# Fitting a minibinder to an L7Ae-like ribosomal protein

The binder covers a mixed patch of the 50S ribosomal protein L7Ae-like protein from Clostridiaceae. On one side, a loop bearing arginine and lysine leads through a short strand into the start of a helix. On the other, a glycine-rich loop presents isoleucine, valine and an aspartate. The 71-residue minibinder lays its first and third helices across this surface.

Target sequence: MTDRLEGKKVVGLKQSIKAIRNNMDKKIYLAKDCDGKILKQIEDAADGRTLENIVYVDTMKELGTLCGIDVGATIAVVLHEQE

Starting binder sequence: SNSQDAAERFFSPLLEILKRLLESAKSPEEAYAYRDIAKAIVAANISGDLRKNYSDYIEEIVEEYLKKRAQ

Predicted starting complex, target first:
């Protein structure tokens, strides 16, 4: 049994990019075996903001498990609570 | 919390079923039908922000499968 991510989160590229654009990314989880273009996409979404809280997970399968789903995930973002 | 955990336990087997149906789809039309069915099941059983996230994620999964099959 793998520990699961706690707190409010989004899974998948579309919602993760939206969260990053809105500065809602408390922590970003990215699978090491994903397409290298994904890192560039999230850096572009940050629009010059430094993304200091990226946690790399070995595989998309492991990230899916952390998100509580059996299908692999390339990216997930834990969200800030409302300010 | 308990509600997000329960939603994840519901969503995970739904995605496994969707993946298997996509592997057997004979056409893009069938894949889109499976997408729409999965989204409807999410809408009926999951509420709030998770409904939107899971609905969008289903679309991503289906489009990725269709792109791979078109290669």

All structures and outcomes here are computed predictions, and none has been tested by experiment. Each variant is built on the current lead, initially the starting binder, and compared with it.

## The basic edge and its neighboring strand

The variant combining glutamate 8 to tyrosine with asparagine 53 to tyrosine is predicted to bind less avidly than the current lead. In the lead, binder Glu8 forms salt bridges with target Arg4 and Lys9, while binder Asn53 rests against target Val10 and Gln15 and hydrogen-bonds to the backbone of Val11. The variant cannot be placed reliably on the target. Bulky, neutral rings may disrupt either polar site, but their effects cannot be separated.

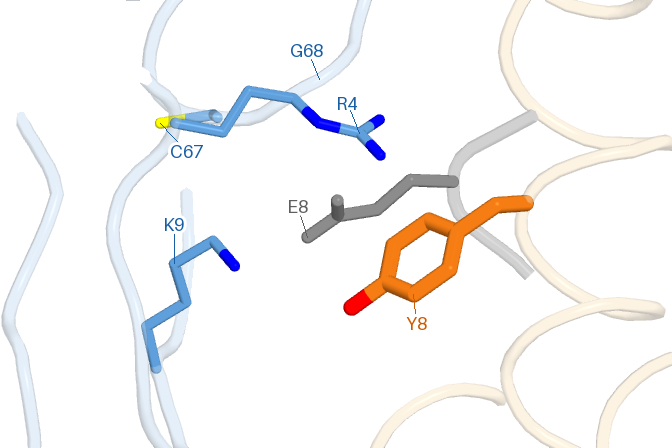
Glutamate 8 to tyrosine is overlaid on the lead's pose, with the old side chain gray, the new one orange, and target Arg4, Lys9 and Gly68 blue. The close-ups each come from a single predicted structure, whose polar contacts are dashed; the text goes by what most predictions agree on, which may be fewer bonds.

For lysine 52 to histidine, the predicted binding outcome against the current lead is a wash. Binder Lys52, on the third helix, only grazes target Gln15 and Lys18, and histidine just brushes Gln15. Neither seems to contribute much, and lysine stays.

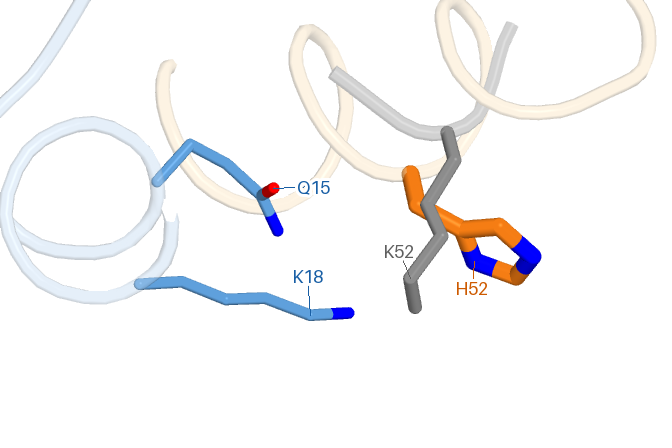
Lysine 52 to histidine is shown beside target Gln15 and Lys18.

With aspartate 5 to glutamate and glutamate 8 to tryptophan, the modelled interaction suffers. Both original acids sit on the first helix and pair with target Arg4, and binder Glu8 also reaches target Lys9. The variant has no dependable bound arrangement. Losing the charge at position 8 is a plausible cause, although the longer acid at position 5 could also matter.

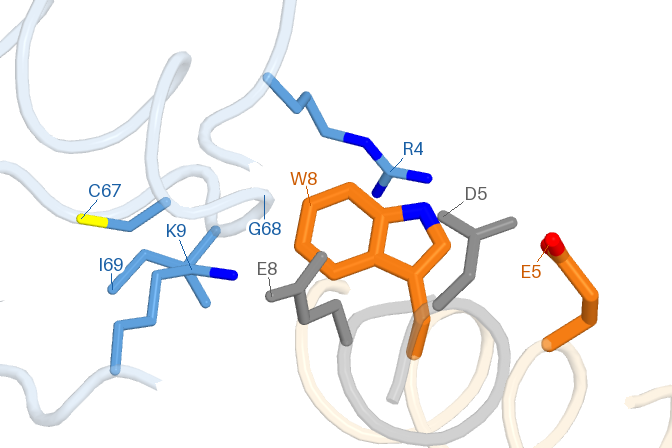
Aspartate 5 to glutamate and glutamate 8 to tryptophan are overlaid on the lead's pose near target Arg4, Lys9 and Gly68.

Glutamine 4 to glutamate, placed in the current lead, shifts predicted binding unfavorably. Binder Gln4 lightly touches target Gly7, Lys8 and Lys9, so an acid might seem a natural fit. Yet the variant's placement is uncertain, and these contacts do not explain the loss.

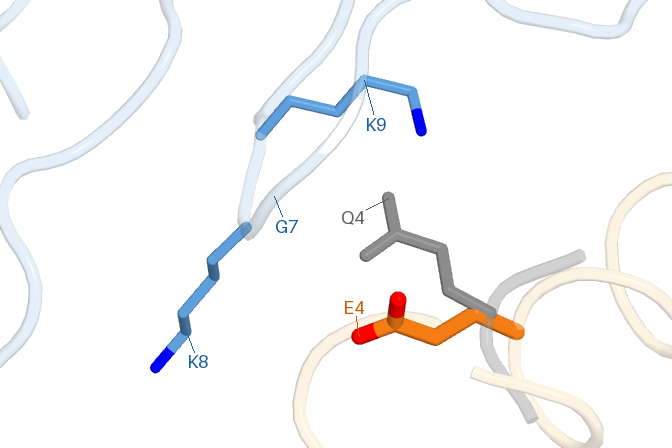
Glutamine 4 to glutamate is shown with target Gly7, Lys8 and Lys9.

With glutamate 8 to threonine and tyrosine 57 to alanine introduced, the expected affinity falls. Binder Tyr57 lies against target Val11, Gly12 and Ile69 and hydrogen-bonds to the backbone of Gly72. No reliable complex emerges for the variant. Alanine probably leaves that space unfilled, and threonine cannot replace the salt bridges of binder Glu8, so either substitution could be responsible.

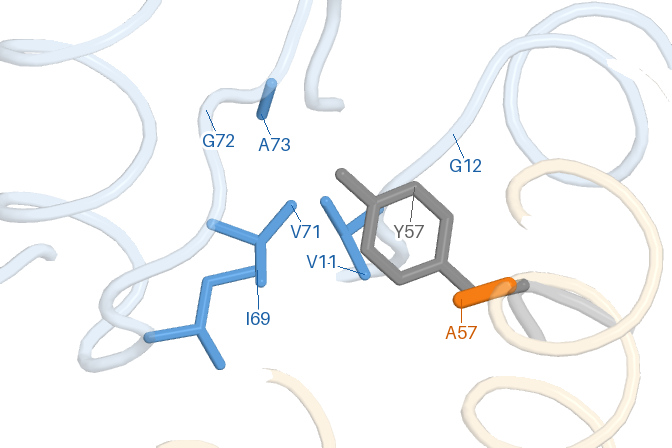
Tyrosine 57 to alanine is overlaid on the lead's pose among target Val11, Gly12, Ile69 and Gly72.

Relative to the current lead, the aspartate 5 to isoleucine variant is predicted to bind better. Binder Asp5 forms a salt bridge with target Arg4, which isoleucine only skims. Farther along the helix, binder Lys19 gains contact with target Val71, and binder Glu16 stops pressing against target Asp70. The salt bridge appears dispensable, and the helix may settle differently, though the contacts give no firm explanation. Ile5 is carried forward.

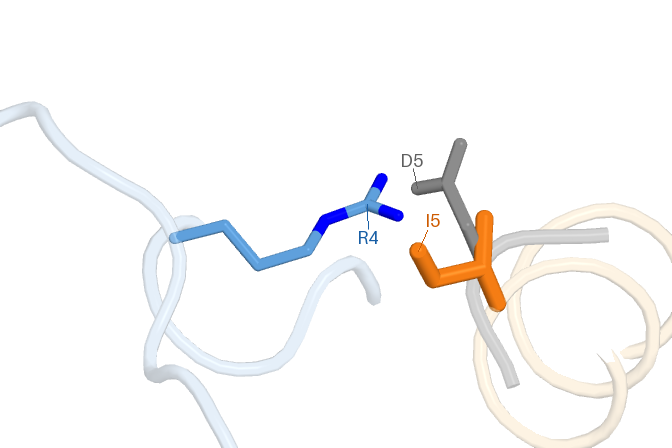
Aspartate 5 to isoleucine is shown next to target Arg4.

## The start of the target helix and its surroundings

The glutamate 60 to aspartate variant is expected to bind far less avidly than the current lead. Binder Glu60 hydrogen-bonds to the backbone of target Leu13 and Lys14, at the start of a helix, where exposed amide groups welcome a carboxylate. Aspartate keeps the charge but is one methylene shorter, and the variant finds no convincing placement. Reach therefore seems to matter here.

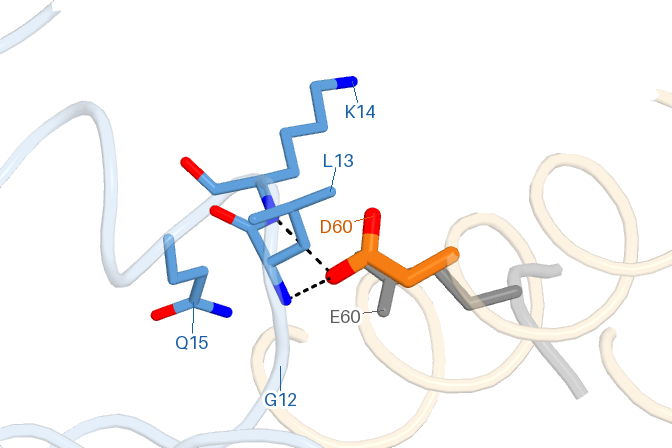
Glutamate 60 to aspartate is shown with target Gly12, Leu13 and Lys14.

For serine 12 to isoleucine with asparagine 53 to valine, the computed outcome is a large loss of binding. Binder Ser12 hydrogen-bonds to the backbone of target Asp70, as binder Asn53 does to that of target Val11. The variant's bound position is unresolved. Branched hydrocarbon side chains cannot make such bonds and may crowd the target backbone, but the share of each substitution is unknown.

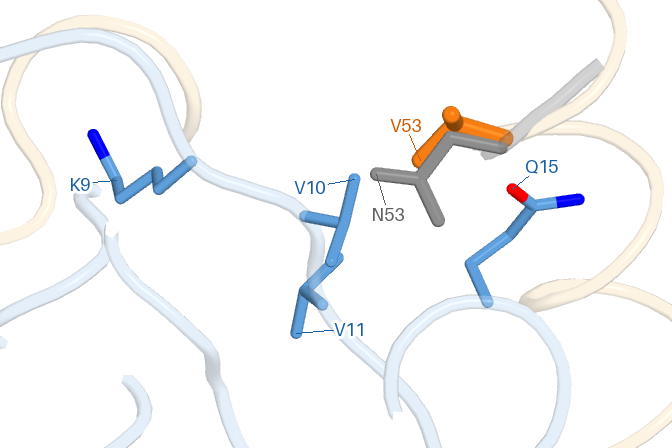
Asparagine 53 to valine is overlaid on the lead's pose beside target Val10, Val11 and Gln15.

When aspartate 56 changes to glutamate, the predicted interaction suffers. Binder Asp56 nestles against target Lys14, forms a salt bridge with it and hydrogen-bonds to target Gln15. The variant yields no trustworthy complex. The extra methylene may push the carboxylate beyond the spot where it can serve both partners.

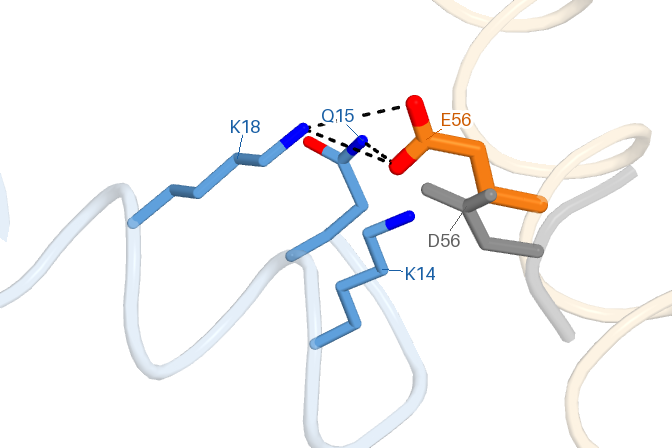
Aspartate 56 to glutamate is shown with target Lys14, Gln15 and Lys18.

## The glycine-rich loop and the rim

Glutamine 4 to glutamate and glutamate 64 to arginine, placed together in the current lead, shift modelled binding unfavorably. Binder Gln4 skirts target Gly7 through Lys9, binder Glu64 has no consistent partner, and the variant cannot be positioned with confidence. Since Glu4 is already unfavorable alone, this result says little about Arg64.

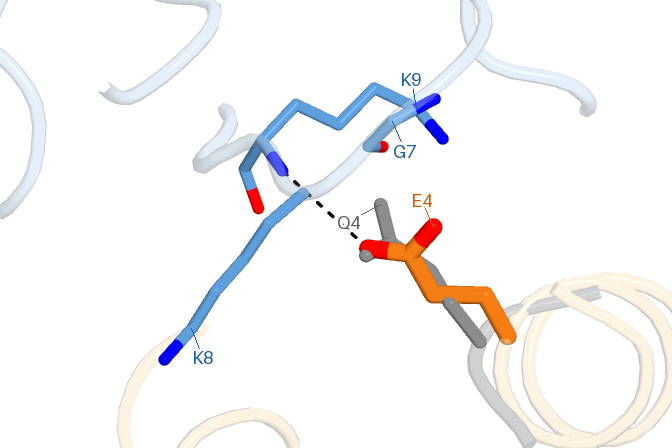
Glutamine 4 to glutamate is shown near target Gly7, Lys8 and Lys9.

With tyrosine 57 to phenylalanine introduced, the predicted affinity rises. The binder's ring gives up its hydrogen bond to target Gly72, keeps its contacts with Val11 and Gly12, and now also meets Ile69 and Ala73. Nearby, binder Ser12 gains contact with target Ile69 as binder Phe11 loses it. Removing the hydroxyl probably lets the ring sit more snugly in this largely nonpolar site. Phe57 joins the lead.

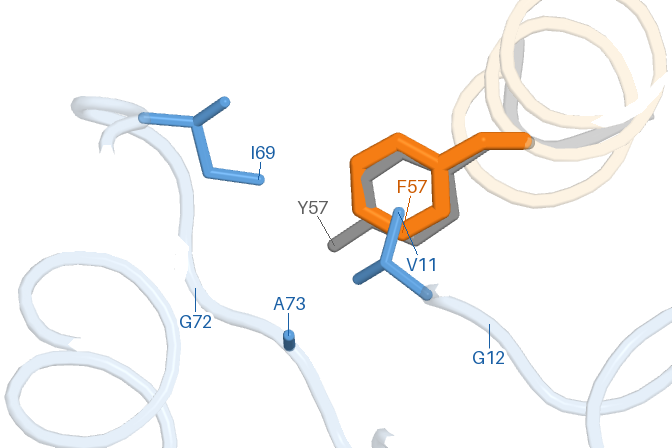
Tyrosine 57 to phenylalanine is shown among target Val11, Gly12, Ile69, Gly72 and Ala73.

Relative to the current lead, the glutamate 16 to lysine variant is expected to bind better. Binder Glu16, on the first helix, holds its negative charge close to target Asp70. Lysine makes only glancing contact with target Asp70 and Val71, so the gain more likely reflects relief of repulsion than a new salt bridge. Lys16 is kept.

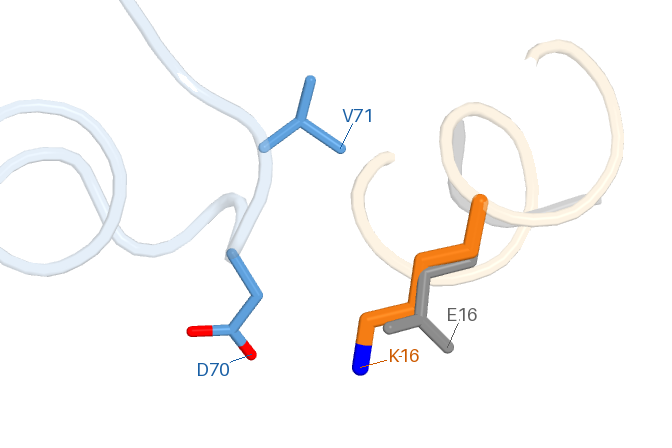
Glutamate 16 to lysine is shown beside target Asp70 and Val71.

The variant pairing isoleucine 61 to phenylalanine with glutamate 64 to arginine is predicted to bind more avidly than the current lead. Binder Ile61 scarcely reaches target Val71, whereas the larger phenylalanine rests on it. Binder Arg64, replacing an unengaged acid, lies against target Met60 and Thr74 and hydrogen-bonds to the backbone of Gly72.

Elsewhere, binder Arg9 no longer sits near the like-charged target Arg4, while binder Lys19 and Phe57 lose contact with target Val71 and Gly12, respectively. The substitutions appear to extend the interface along the third helix. Neither can be credited alone, and both are carried forward.

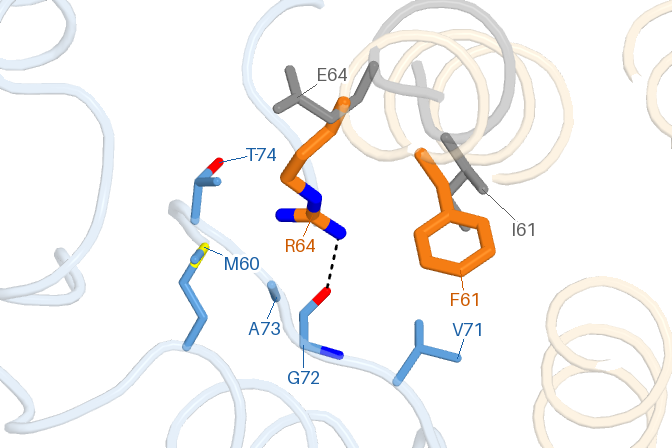
Isoleucine 61 to phenylalanine and glutamate 64 to arginine are shown with target Met60, Val71, Gly72 and Thr74.

## Polar sites along the target helix and basic edge

For lysine 52 to glutamate, the predicted outcome is essentially unchanged binding. In the current lead, binder Lys52 sits near the like charge of target Lys14. Glutamate instead forms a salt bridge with target Lys18 and touches and hydrogen-bonds to target Gln15. As with histidine, different contacts bring no clear benefit, perhaps because water competes for these peripheral groups. Lys52 remains.

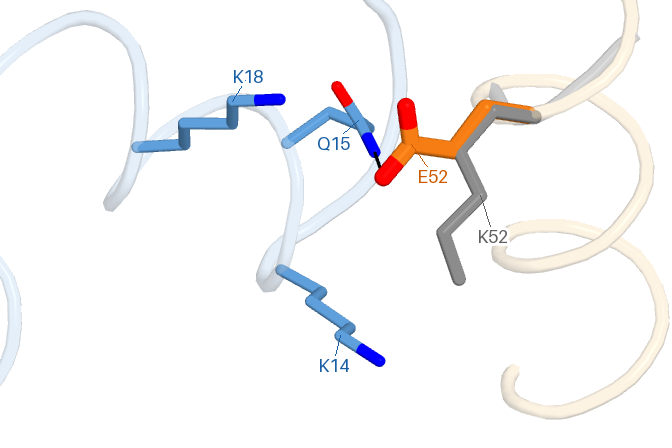
Lysine 52 to glutamate is shown with target Lys14, Gln15 and Lys18.

With glutamate 60 to tryptophan, the computed interaction suffers badly. An indole cannot accept the hydrogen bonds that binder Glu60 takes from the backbone of target Leu13 and Lys14, and the variant has no reliable placement. Together with the aspartate result, this suggests that the site needs both a carboxylate and the length to deliver it.

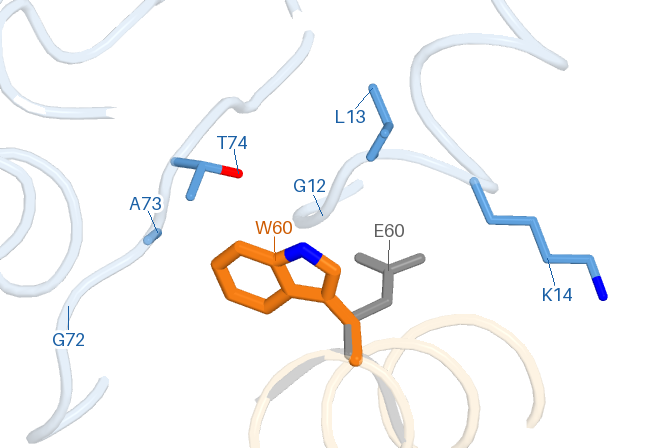
Glutamate 60 to tryptophan is overlaid on the lead's pose near target Gly12, Leu13 and Lys14.

Glutamate 8 to leucine, placed in the current lead, shifts expected binding unfavorably. Leucine leans on target Gly68, and binder Phe11 regains contact with target Ile69, but the salt bridges to target Arg4 and Lys9 disappear. The added packing apparently cannot repay the lost charge pairing.

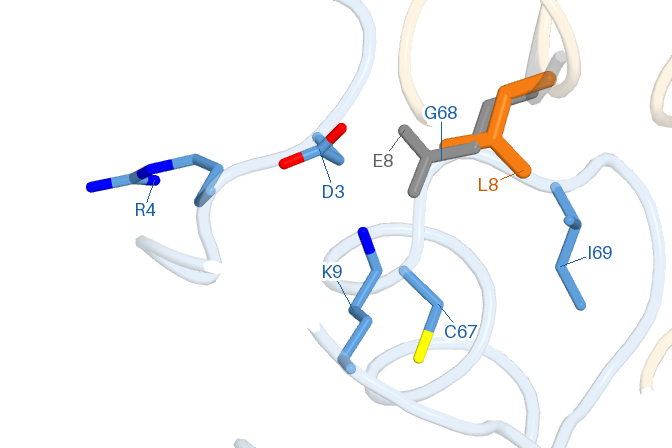
Glutamate 8 to leucine is shown with target Arg4, Lys9, Gly68 and Ile69.

With glutamate 8 to aspartate introduced, the modelled affinity falls. Aspartate retains the salt bridges to target Arg4 and Lys9, and binder Glu60 even gains contact with target Gly12, so the contacts do not account for the loss. The shorter side chain may reach its partners with poorer geometry, and aspartate is generally less suited to a helix. Glu8 stays.

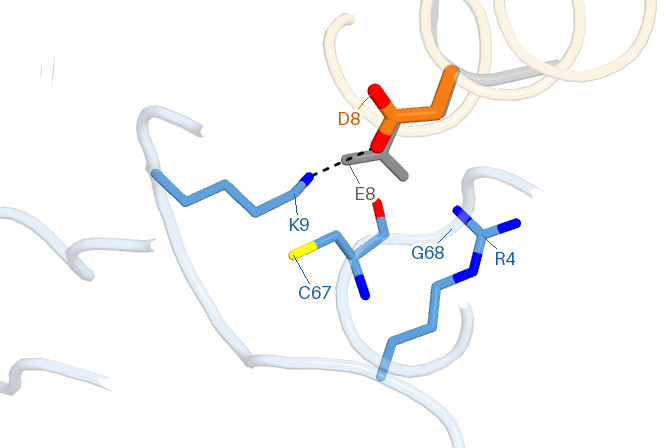
Glutamate 8 to aspartate is shown beside target Arg4 and Lys9.

## The whole interface

The best design of the series carries aspartate 5 to isoleucine, glutamate 16 to lysine, tyrosine 57 to phenylalanine, isoleucine 61 to phenylalanine and glutamate 64 to arginine. It is predicted to bind far better than the starting binder, and its interface is modelled with confidence.

Final binder sequence: SNSQIAAERFFSPLLKILKRLLESAKSPEEAYAYRDIAKAIVAANISGDLRKNYSDFIEEFVERYLKKRAQ

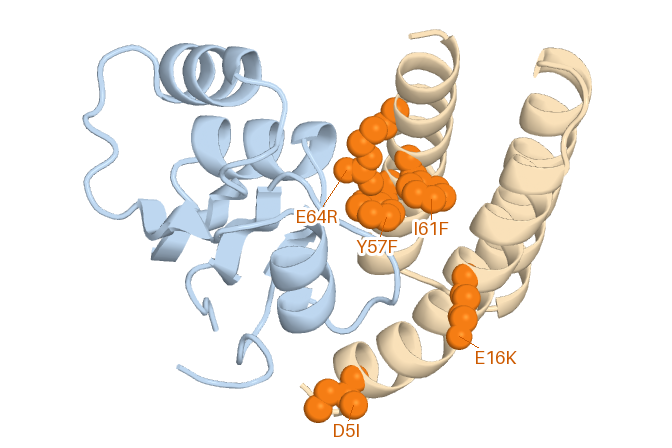
The final complex is shown with the target pale blue, the binder pale orange and the side chains that differ from the start as orange spheres.

Against this target, the predictions favor a nonpolar center flanked by precisely sized polar side chains. Binder Leu15, Phe57 and Phe61 together cover target Val11, Ile69, Val71 and Ala73, with phenylalanine preferred over tyrosine at position 57. Binder Phe61 and Arg64 are favored as a pair, with the arginine reaching target Met60 and Thr74.

For the binder's acids, length appears to matter along with charge. The predictions favor glutamate at 60 for the start of the target helix, aspartate at 56 for target Lys14 and Gln15, and glutamate at 8 for target Arg4 and Lys9. They also favor keeping binder Gln4, which hydrogen-bonds to the backbone of target Lys9 in the final model. Binder Ser12 and Asn53 likewise bond to the target backbone, though the evidence for keeping them comes only from combined substitutions.

At the binder's margins, isoleucine is preferred over aspartate at position 5, and position 52 tolerates lysine, histidine or glutamate. The predictions argue against an acid at binder position 4 or 16, against resizing the acids at 8, 56 and 60, and against trading Glu8 or Glu60 for hydrophobic bulk.